A phenylalanine stands out in this arginine-rich site, offering an aromatic surface on a helix otherwise crowded with charged and polar side chains. The target is a DNA-binding MarR family transcriptional regulator from Micrococcaceae, and the design is a 69-residue minibinder.

Target sequence: MSDLKLSVDSWESFFRAQVRVLQRLQRDPVFKKISIREYDVLYTLSNCPSGWVRLNELNRNVLLTQPSMSRLVERLEARGLIQRRAAEEDRRGVEIGLTQAGRELQKTIGREHAQDIHCLFSSSLSEQEMRELIRLSNKLEATANGTD

Starting binder: GLAMVKELGQTPKGATRVAYYLQFIYLNYVDDDDRESVEKMNKLFDEILKTGDLDLVIEFYRKIEEKLQ

Predicted starting complex, target first:
């Protein structure tokens, strides 16, 4: 019975925290030249073992999904940070990969971004609380993705 | 819509709650590539949280709606 209020409070607290943390991180000075969402694409590509990701699959692989991934990719390409190639098995398919400049920028921003995340989280949460946040978040995500 | 924003935002607490939903929409569904515009939108959100001012919520809603078109 009290569980209903607690459940709603938990959802709202989680929602507000996500909105504020994301807003705070995207305002970091490291994102003056490219946005946090553009950086997310560079980071995703840097972690791909083959170095190449299908354009139409890119939104499934990024942390922050984009309403207009094609437009974001065009901006990154125009800046020389990513490149396109035809997919081997589908001549209409397009794959996206980092250029050398994109890889270097990802490393530079990534170092500062990771430190900014560390400062934000460690100033508020203990190591044990961060481990618990990971556990609880994974638990909720698994439930939301349920196969039932 | 705007009528729902006005109704839900009649108190400072309601205005703040609506602002969080609008900020979520802005962050996830609006591709705003103008750095100056993004700073202005974030400052507007911050001001709503400080004041609970419904007129600012309405301004925020209208700017987001314009950018979604």
């Amino acid at each position: 019975m009290s569980d209903l209020k607690l459940s709603v409070d938990s959802w709202e607290s989680f929602f507000r925290a996500q909105v504020r943390v994301l807003q705070r991180l995207q305002r970091d000075p490291v994102f003056k030249k490219i946005s946090i969402r553009e950086y997310d694409v560079l980071y995703t590509l840097s972690n791909c073992p083959s170095g190449w990701v299908r354009l139409n699959e890119l939104n499934r692989n990024v942390l922050l999904t984009q309403p207009s991934m094609s437009r974001l990719v065009e901006r990154l390409e125009a800046r020389g940070l990513i490149q396109r190639r035809a997919a081997e098995e589908d001549r209409r398919g397009v794959e996206i990969g980092l250029t050398q400049a994109g890889r270097e920028l990802q490393k530079t921003i990534g170092r500062e971004h990771a430190q900014d995340i560390h400062c934000l989280f460690s100033s508020s949460l203990s190591e044990q609380e961060m481990r618990e946040l990971i556990r609880l978040s994974n638990k909720l995500e698994a439930t939301a993705n349920g196969t039932d | 819509g705007l009528a729902m924003v006005k109704e839900l935002g009649q108190t400072p607490k309601g205005a703040t709650r609506v602002a969080y939903y609008l900020q979520f929409i802005y962050l996830n569904y609006v591709d705003d590539d103008d750095r100056e515009s993004v700073e202005k939108m974030n400052k507007l959100f911050d001001e709503i949280l400080k004041t609970g001012d419904l007129d600012l919520v309405i301004e925020f809603y209208r700017k987001i709606e314009e950018k979604l078109q």

Initially, the binder's second helix lies against target Phe15, Val19 and Leu22, its third helix faces target Arg20, Gln23 and Arg27, and the acidic loop between them reaches target Arg71 and Arg75. All structures and binding effects here are computed, so read them as plausible estimates, not measurements.

## Mutant 1: Phe45Tyr

Predicted binding after Phe45Tyr is far worse than that of the starting design. Phe45, on the binder's third helix, rests against target Arg20 and Gln23. The mutant cannot be placed reliably on the target, so it is only a guess that the added hydroxyl lacks room or a partner.

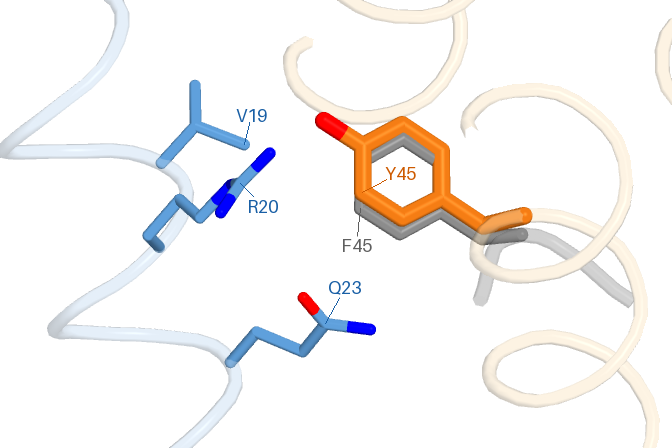
Phe45Tyr, with the old side chain in gray, the new one in orange, and target Val19, Arg20 and Gln23 in blue. Each close-up shows one of several predicted models, with close polar atoms joined by dashes; the description keeps to bonds found in a majority of the models.

## Mutant 2: Asn42Ser

With Asn42Ser, the binder's predicted affinity climbs. On the third helix, Asn42 hydrogen-bonds to target Gln26 and leans on Arg27. Serine instead hydrogen-bonds to target Gln23 and Arg27, including a backbone bond with Gln23. A short polar side chain seems to suit this meeting of helices, and the mutant becomes the running best.

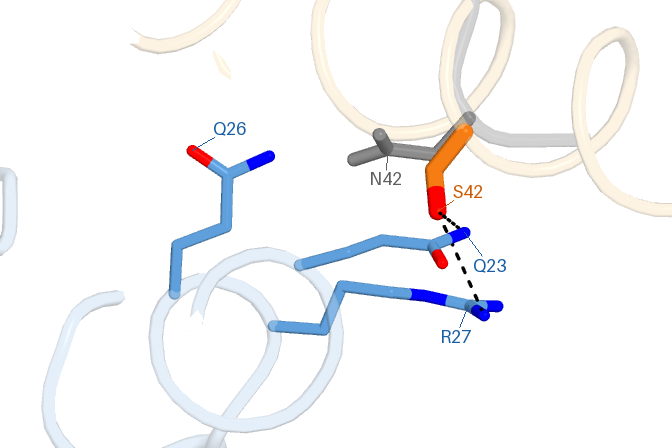
Asn42Ser beside target Gln23, Gln26 and Arg27.

## Mutant 3: Tyr20Ala + Tyr21Phe

In the Tyr20Ala + Tyr21Phe variant, modelled recognition is far poorer than in the running best. On the second helix, Tyr20 covers target Arg16, Val19 and Arg20, while Tyr21 meets target Phe15. No trustworthy complex emerges for the mutant. Losing a whole ring seems more disruptive than losing a hydroxyl, but the two effects aren't separated.

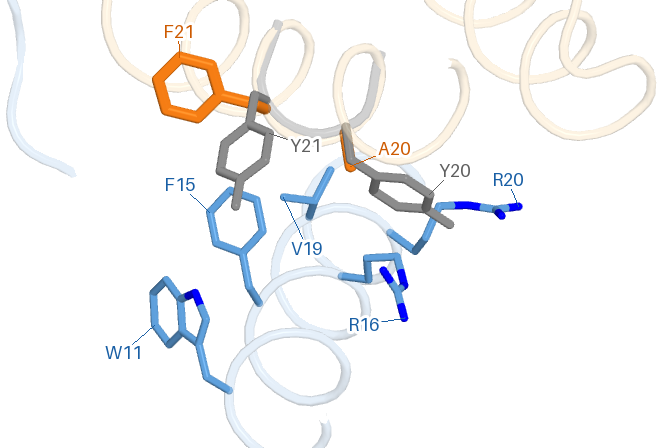
Tyr20Ala + Tyr21Phe with target Trp11, Phe15, Arg16, Val19 and Arg20.

## Mutant 4: Arg35Pro + Ser42Asn

The computed effect of Arg35Pro + Ser42Asn is reduced target engagement. In the running best, Arg35, early in the third helix, hydrogen-bonds to the backbone of target Gln26, Arg27 and Asp28. Proline cannot donate those bonds and only grazes target Lys32. Asn42 still bonds to target Gln23, but lacks serine's backbone bond and its bond to Arg27. Either mutation could contribute.

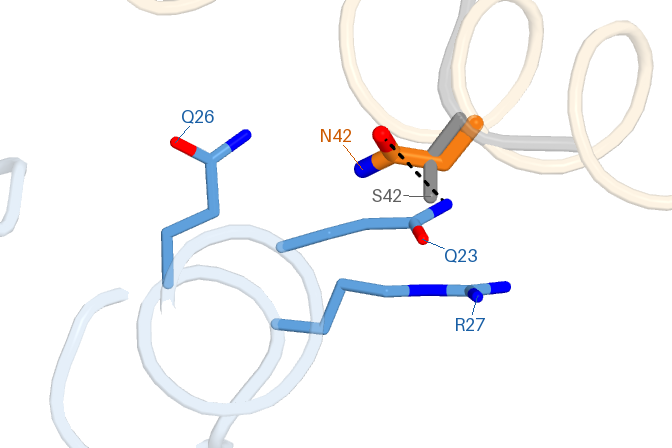
Ser42Asn beside target Gln23, Gln26 and Arg27.

## Mutant 5: Ser42Leu + Leu49Ala

Ser42Leu + Leu49Ala is predicted to be a setback. Leu42 touches target Gln23 and Arg27 without serine's hydrogen bonds, and Ala49, farther along the third helix, hardly reaches target Arg20, where leucine sat. Binder Arg35 also loses some backbone bonds. A new hydrogen bond between binder Gln23 and target Gln23 apparently doesn't compensate.

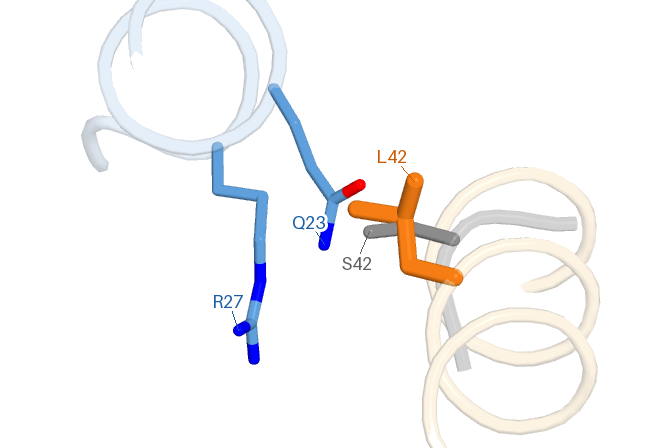
Ser42Leu beside target Gln23 and Arg27.

## Mutant 6: Phe24Gln

Binding after Phe24Gln is computed to be worse than that of the running best. Both side chains reach from the second helix to target Phe15 and Val19, so the contacts alone don't explain it. Presumably a polar amide is a poorer partner for that hydrophobic patch than a phenyl ring.

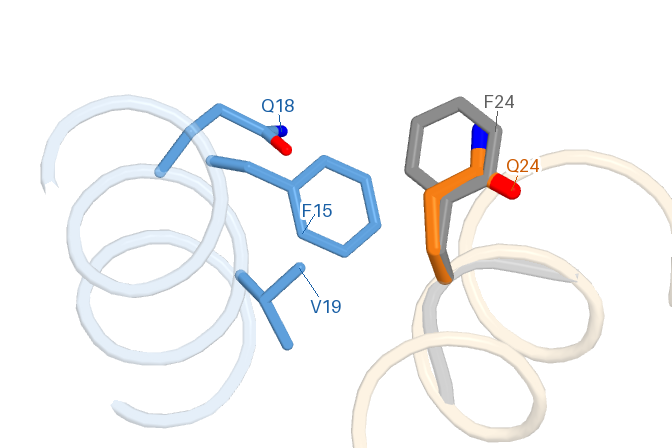
Phe24Gln with target Phe15, Gln18 and Val19.

## Mutant 7: Glu39Arg

Where Glu39Arg is made, predicted affinity is roughly preserved. Glu39, on the third helix, forms a salt bridge with target Arg27, whereas arginine finds no lasting partner. Meanwhile, binder Arg35 trades backbone bonds at target Gln26 and Arg27 for one at Phe31. The bridge may be dispensable, or the rearrangement may offset its loss. Glu39 stays.

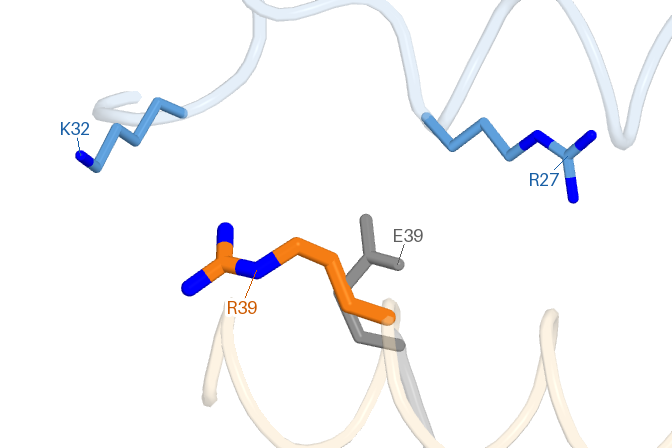
Glu39Arg with target Arg27 and Lys32.

## Mutant 8: Arg17Glu + Arg35Glu

In the Arg17Glu + Arg35Glu variant, expected recognition is poorer than in the running best. Position 17, on the second helix, loses its salt bridge to target Glu12 and now carries the same charge as its former partner. Glu35 gives up arginine's bonds to the target backbone and simply lies against target Lys32. Neither reversal is tested alone here.

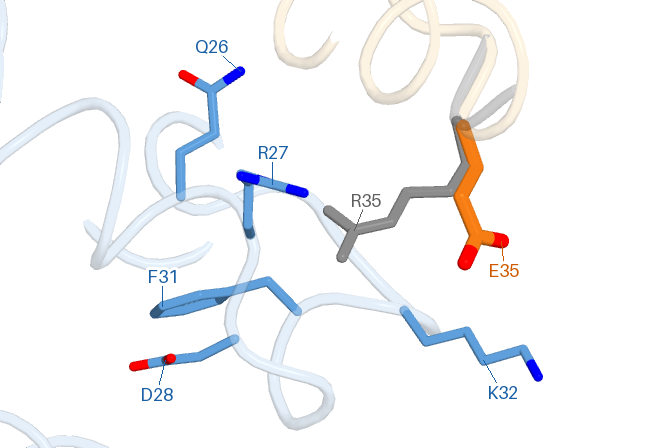
Arg35Glu with target Gln26, Arg27, Asp28, Phe31 and Lys32.

## Mutant 9: Val38Ile

Val38Ile is likely a wash for predicted binding. The extra carbon on the third helix turns a glancing touch on target Gln26 into fuller packing, while binder Leu27 loses contact with target Gln23. These changes may cancel, and valine is retained.

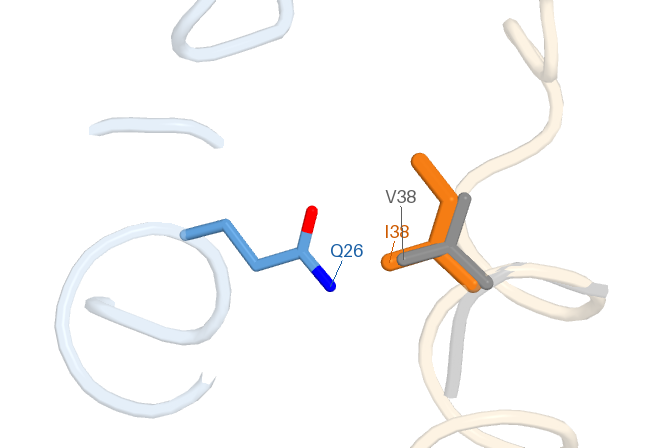
Val38Ile beside target Gln26.

## Mutant 10: Arg17Asn + Phe45Leu

Arg17Asn + Phe45Leu reduces modelled engagement relative to the running best. Asn17 loses the salt bridge to target Glu12 and just brushes Arg16, while Leu45 keeps target Gln23 but no longer reaches Arg20. Binder Phe24, Leu27 and Ser42 lose interactions too, suggesting that the pair loosens both helices.

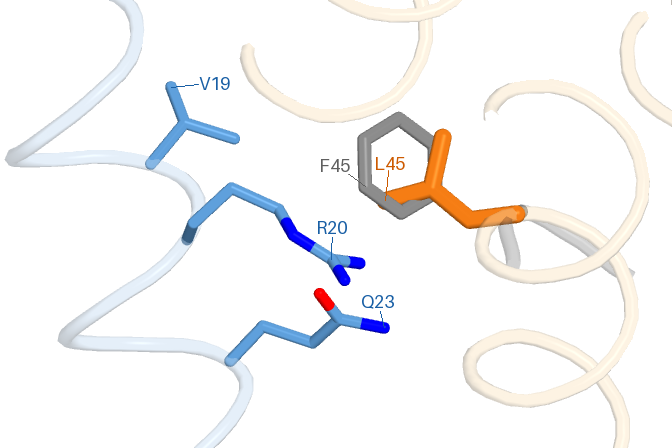
Phe45Leu with target Val19, Arg20 and Gln23.

## Mutant 11: Tyr21Trp

Predicted binding after Tyr21Trp is on par with that of the running best. The larger ring keeps tyrosine's contact with target Phe15 and extends to Trp11. There appears to be room for it but little reward, so Tyr21 stays.

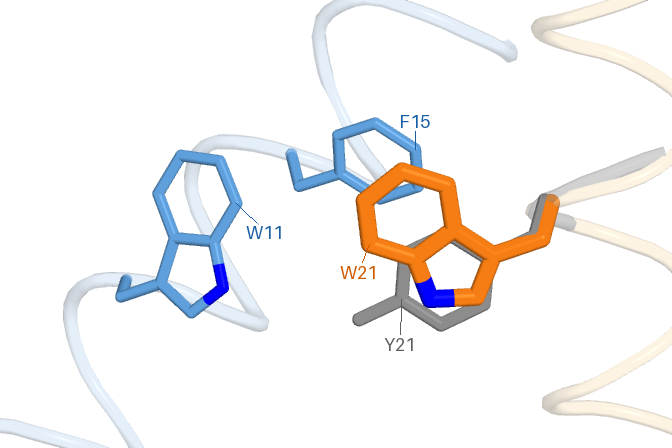
Tyr21Trp beside target Trp11 and Phe15.

## Mutant 12: Tyr20Leu

With Tyr20Leu, computed affinity slips. Leucine keeps target Arg16 and Val19 and picks up Phe15, but loses Arg20. Binder Arg35 also stops resting on target Arg27. Tyrosine's long, flat ring probably spans the target's arginine side chains better than a branched aliphatic group can.

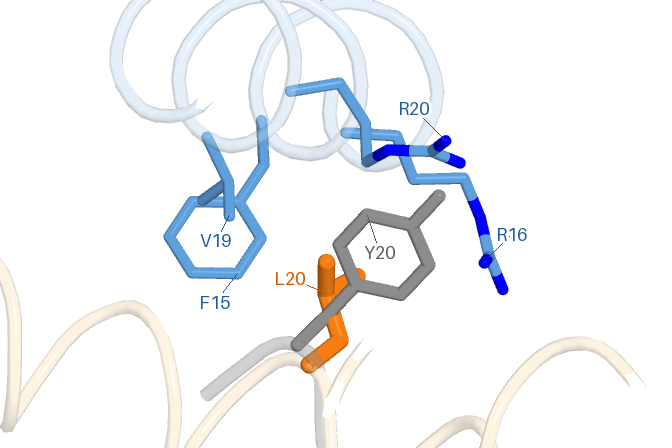
Tyr20Leu with target Phe15, Arg16, Val19 and Arg20.

## Mutant 13: Gln23Met + Lys43Asp

In the Gln23Met + Lys43Asp variant, predicted recognition improves over the running best. On the second helix, Met23 keeps glutamine's contact with target Val19 and adds target Gln23, which binder Leu27 relinquishes. On the third, Asp43 forms a salt bridge with target Arg27, which the like-charged lysine scarcely touched. Hydrophobic packing, charge matching or both could be responsible. Both mutations are carried forward.

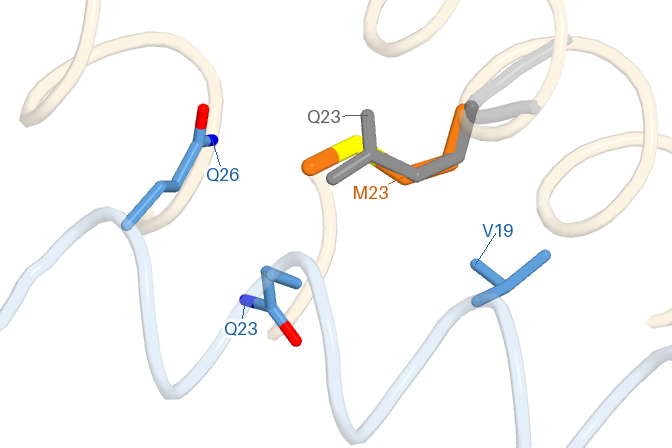
Gln23Met with target Val19, Gln23 and Gln26.

## Mutant 14: Tyr20Leu

On the updated running best, the modelled effect of Tyr20Leu is reduced engagement. Leucine again holds target Arg16 and Val19 while missing Arg20. Binder Leu27 regains target Gln23, but that seems insufficient to replace the ring's reach.

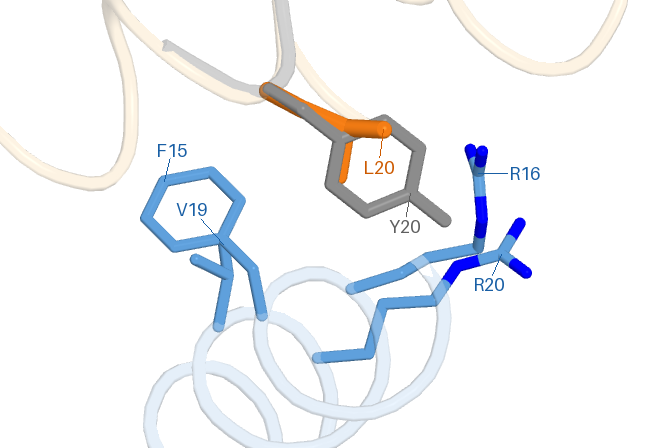
Tyr20Leu beside target Phe15, Arg16, Val19 and Arg20.

## Mutant 15: Tyr20Gln

Tyr20Gln is expected to be a setback. Of tyrosine's target partners, glutamine keeps only Arg16, losing Val19 and Arg20. New contacts from binder Tyr29 to target Pro67 and binder Phe45 to target Val19 don't rescue it. A flexible amide likely offers too little packing surface.

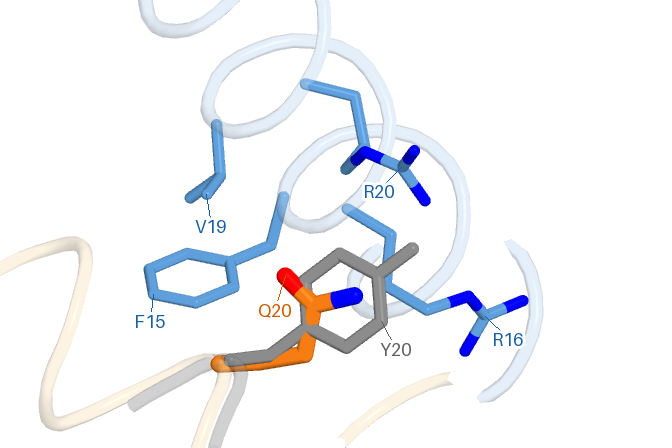
Tyr20Gln with target Phe15, Arg16, Val19 and Arg20.

## Mutant 16: Arg35Trp

Binding after Arg35Trp is predicted to be better than that of the running best. Tryptophan drops arginine's backbone bond to target Gln26 but keeps those to Arg27 and Asp28. Its packing extends beyond target Arg27 and Lys32 to Asp28, Pro29 and Phe31. The indole plausibly suits this loop by combining a hydrogen-bond donor with a broad face. Trp35 joins the running best.

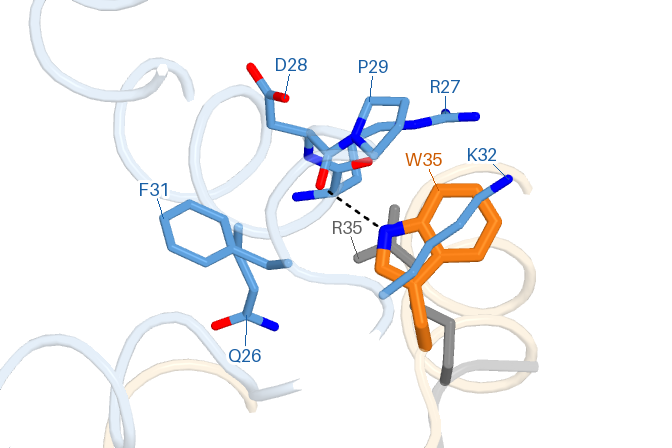
Arg35Trp with target Gln26, Arg27, Asp28, Pro29, Phe31 and Lys32.

## Mutant 17: Trp35Glu

Where Trp35Glu is made, predicted affinity falls sharply. Glutamate retains only target Lys32, giving up the backbone bonds and the rest of the loop packing, and binder Val38 comes away from target Gln26. A carboxylate cannot donate to backbone carbonyls, which may explain why it fares poorly despite the positive charges nearby.

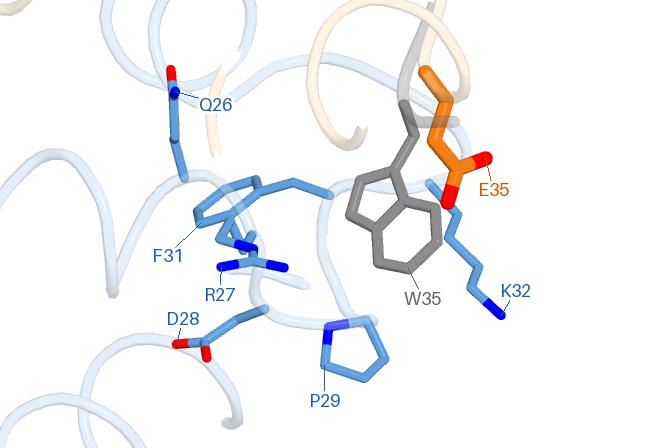
Trp35Glu with target Gln26, Arg27, Asp28, Pro29, Phe31 and Lys32.

## Mutant 18: Tyr20Gln

With Trp35 in place, the Tyr20Gln variant shows poorer computed recognition than the running best. Glutamine again touches only target Arg16, and binder Phe45 shifts from target Arg20 to Val19. Better coverage of the loop apparently doesn't make the tyrosine expendable.

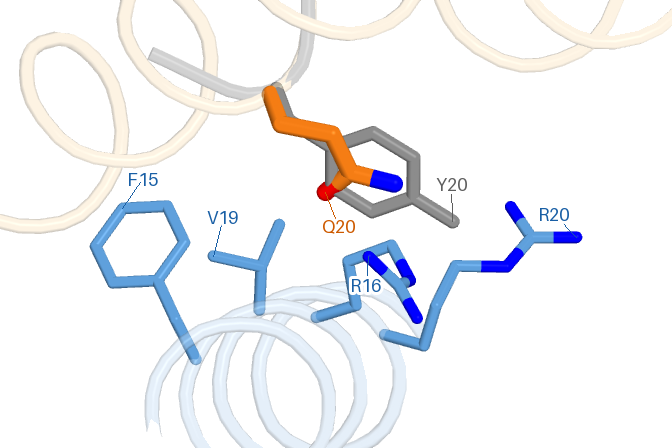
Tyr20Gln beside target Phe15, Arg16, Val19 and Arg20.

## Mutant 19: Asp32Glu + Phe45Val

Asp32Glu + Phe45Val is predicted to be a major setback. In the binder's loop, Asp32 has no stable target contact, and Glu32 merely skims target Ser35. Val45 loses target Gln23 and hardly reaches Arg20. Binder Glu39 also loses its salt bridge, and Ser42 a hydrogen bond to target Gln23. The missing ring is the likelier cause, though this pair cannot establish that.

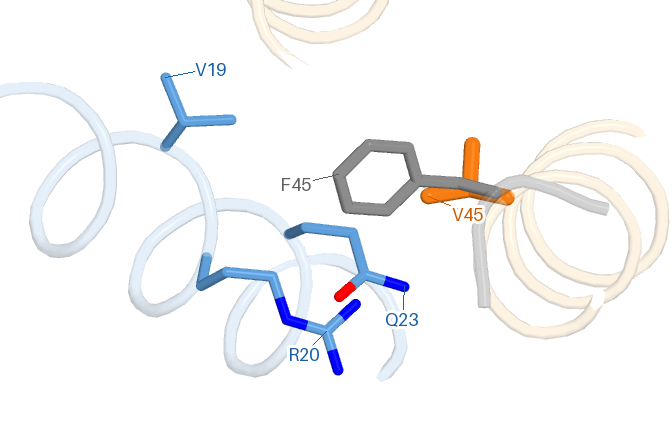
Phe45Val with target Val19, Arg20 and Gln23.

## What this target wants

The best design overall is mutant 16, carrying Gln23Met + Arg35Trp + Asn42Ser + Lys43Asp. It is predicted to bind far better than the start, with a confidently modelled interface.

Final binder: GLAMVKELGQTPKGATRVAYYLMFIYLNYVDDDDWESVEKMSDLFDEILKTGDLDLVIEFYRKIEEKLQ

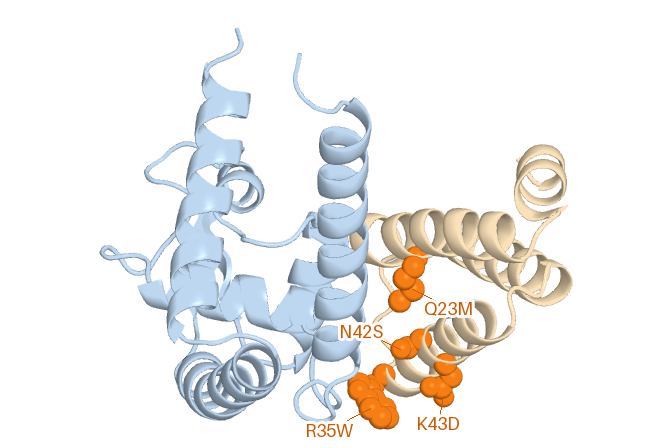
The final complex, with the target in pale blue, the binder in pale orange, and side chains that differ from the start as orange spheres.

The predictions favor aromatic binder residues along the target helix: Tyr20 across target Arg16, Val19 and Arg20, Phe24 on target Phe15 and Val19, and Phe45 against target Arg20 and Gln23. They also favor tryptophan at binder position 35 to cover the target loop and bond to its backbone, and a small hydrogen-bonding serine at 42.

Binder Met23 and Asp43 are favored as a pair. The case for keeping binder Arg17 opposite target Glu12, and Leu49 against target Arg20, rests only on double mutants. Binder Asp31 and Asp33 pair with target Arg75, and Asp46 with target Arg20, but these are untested. Binder positions 21, 38 and 39 each tolerate the one substitution tried.

On this evidence, avoid leucine or glutamine at binder position 20, glutamine at 24, glutamate at 35 and tyrosine at 45. Proline at 35, leucine at 42 and smaller aliphatics at 45 are also suspect, though each appears only alongside another mutation. Basic as the site is, the predictions favor acidic residues where they can meet an arginine, and broad rings where there is surface to cover.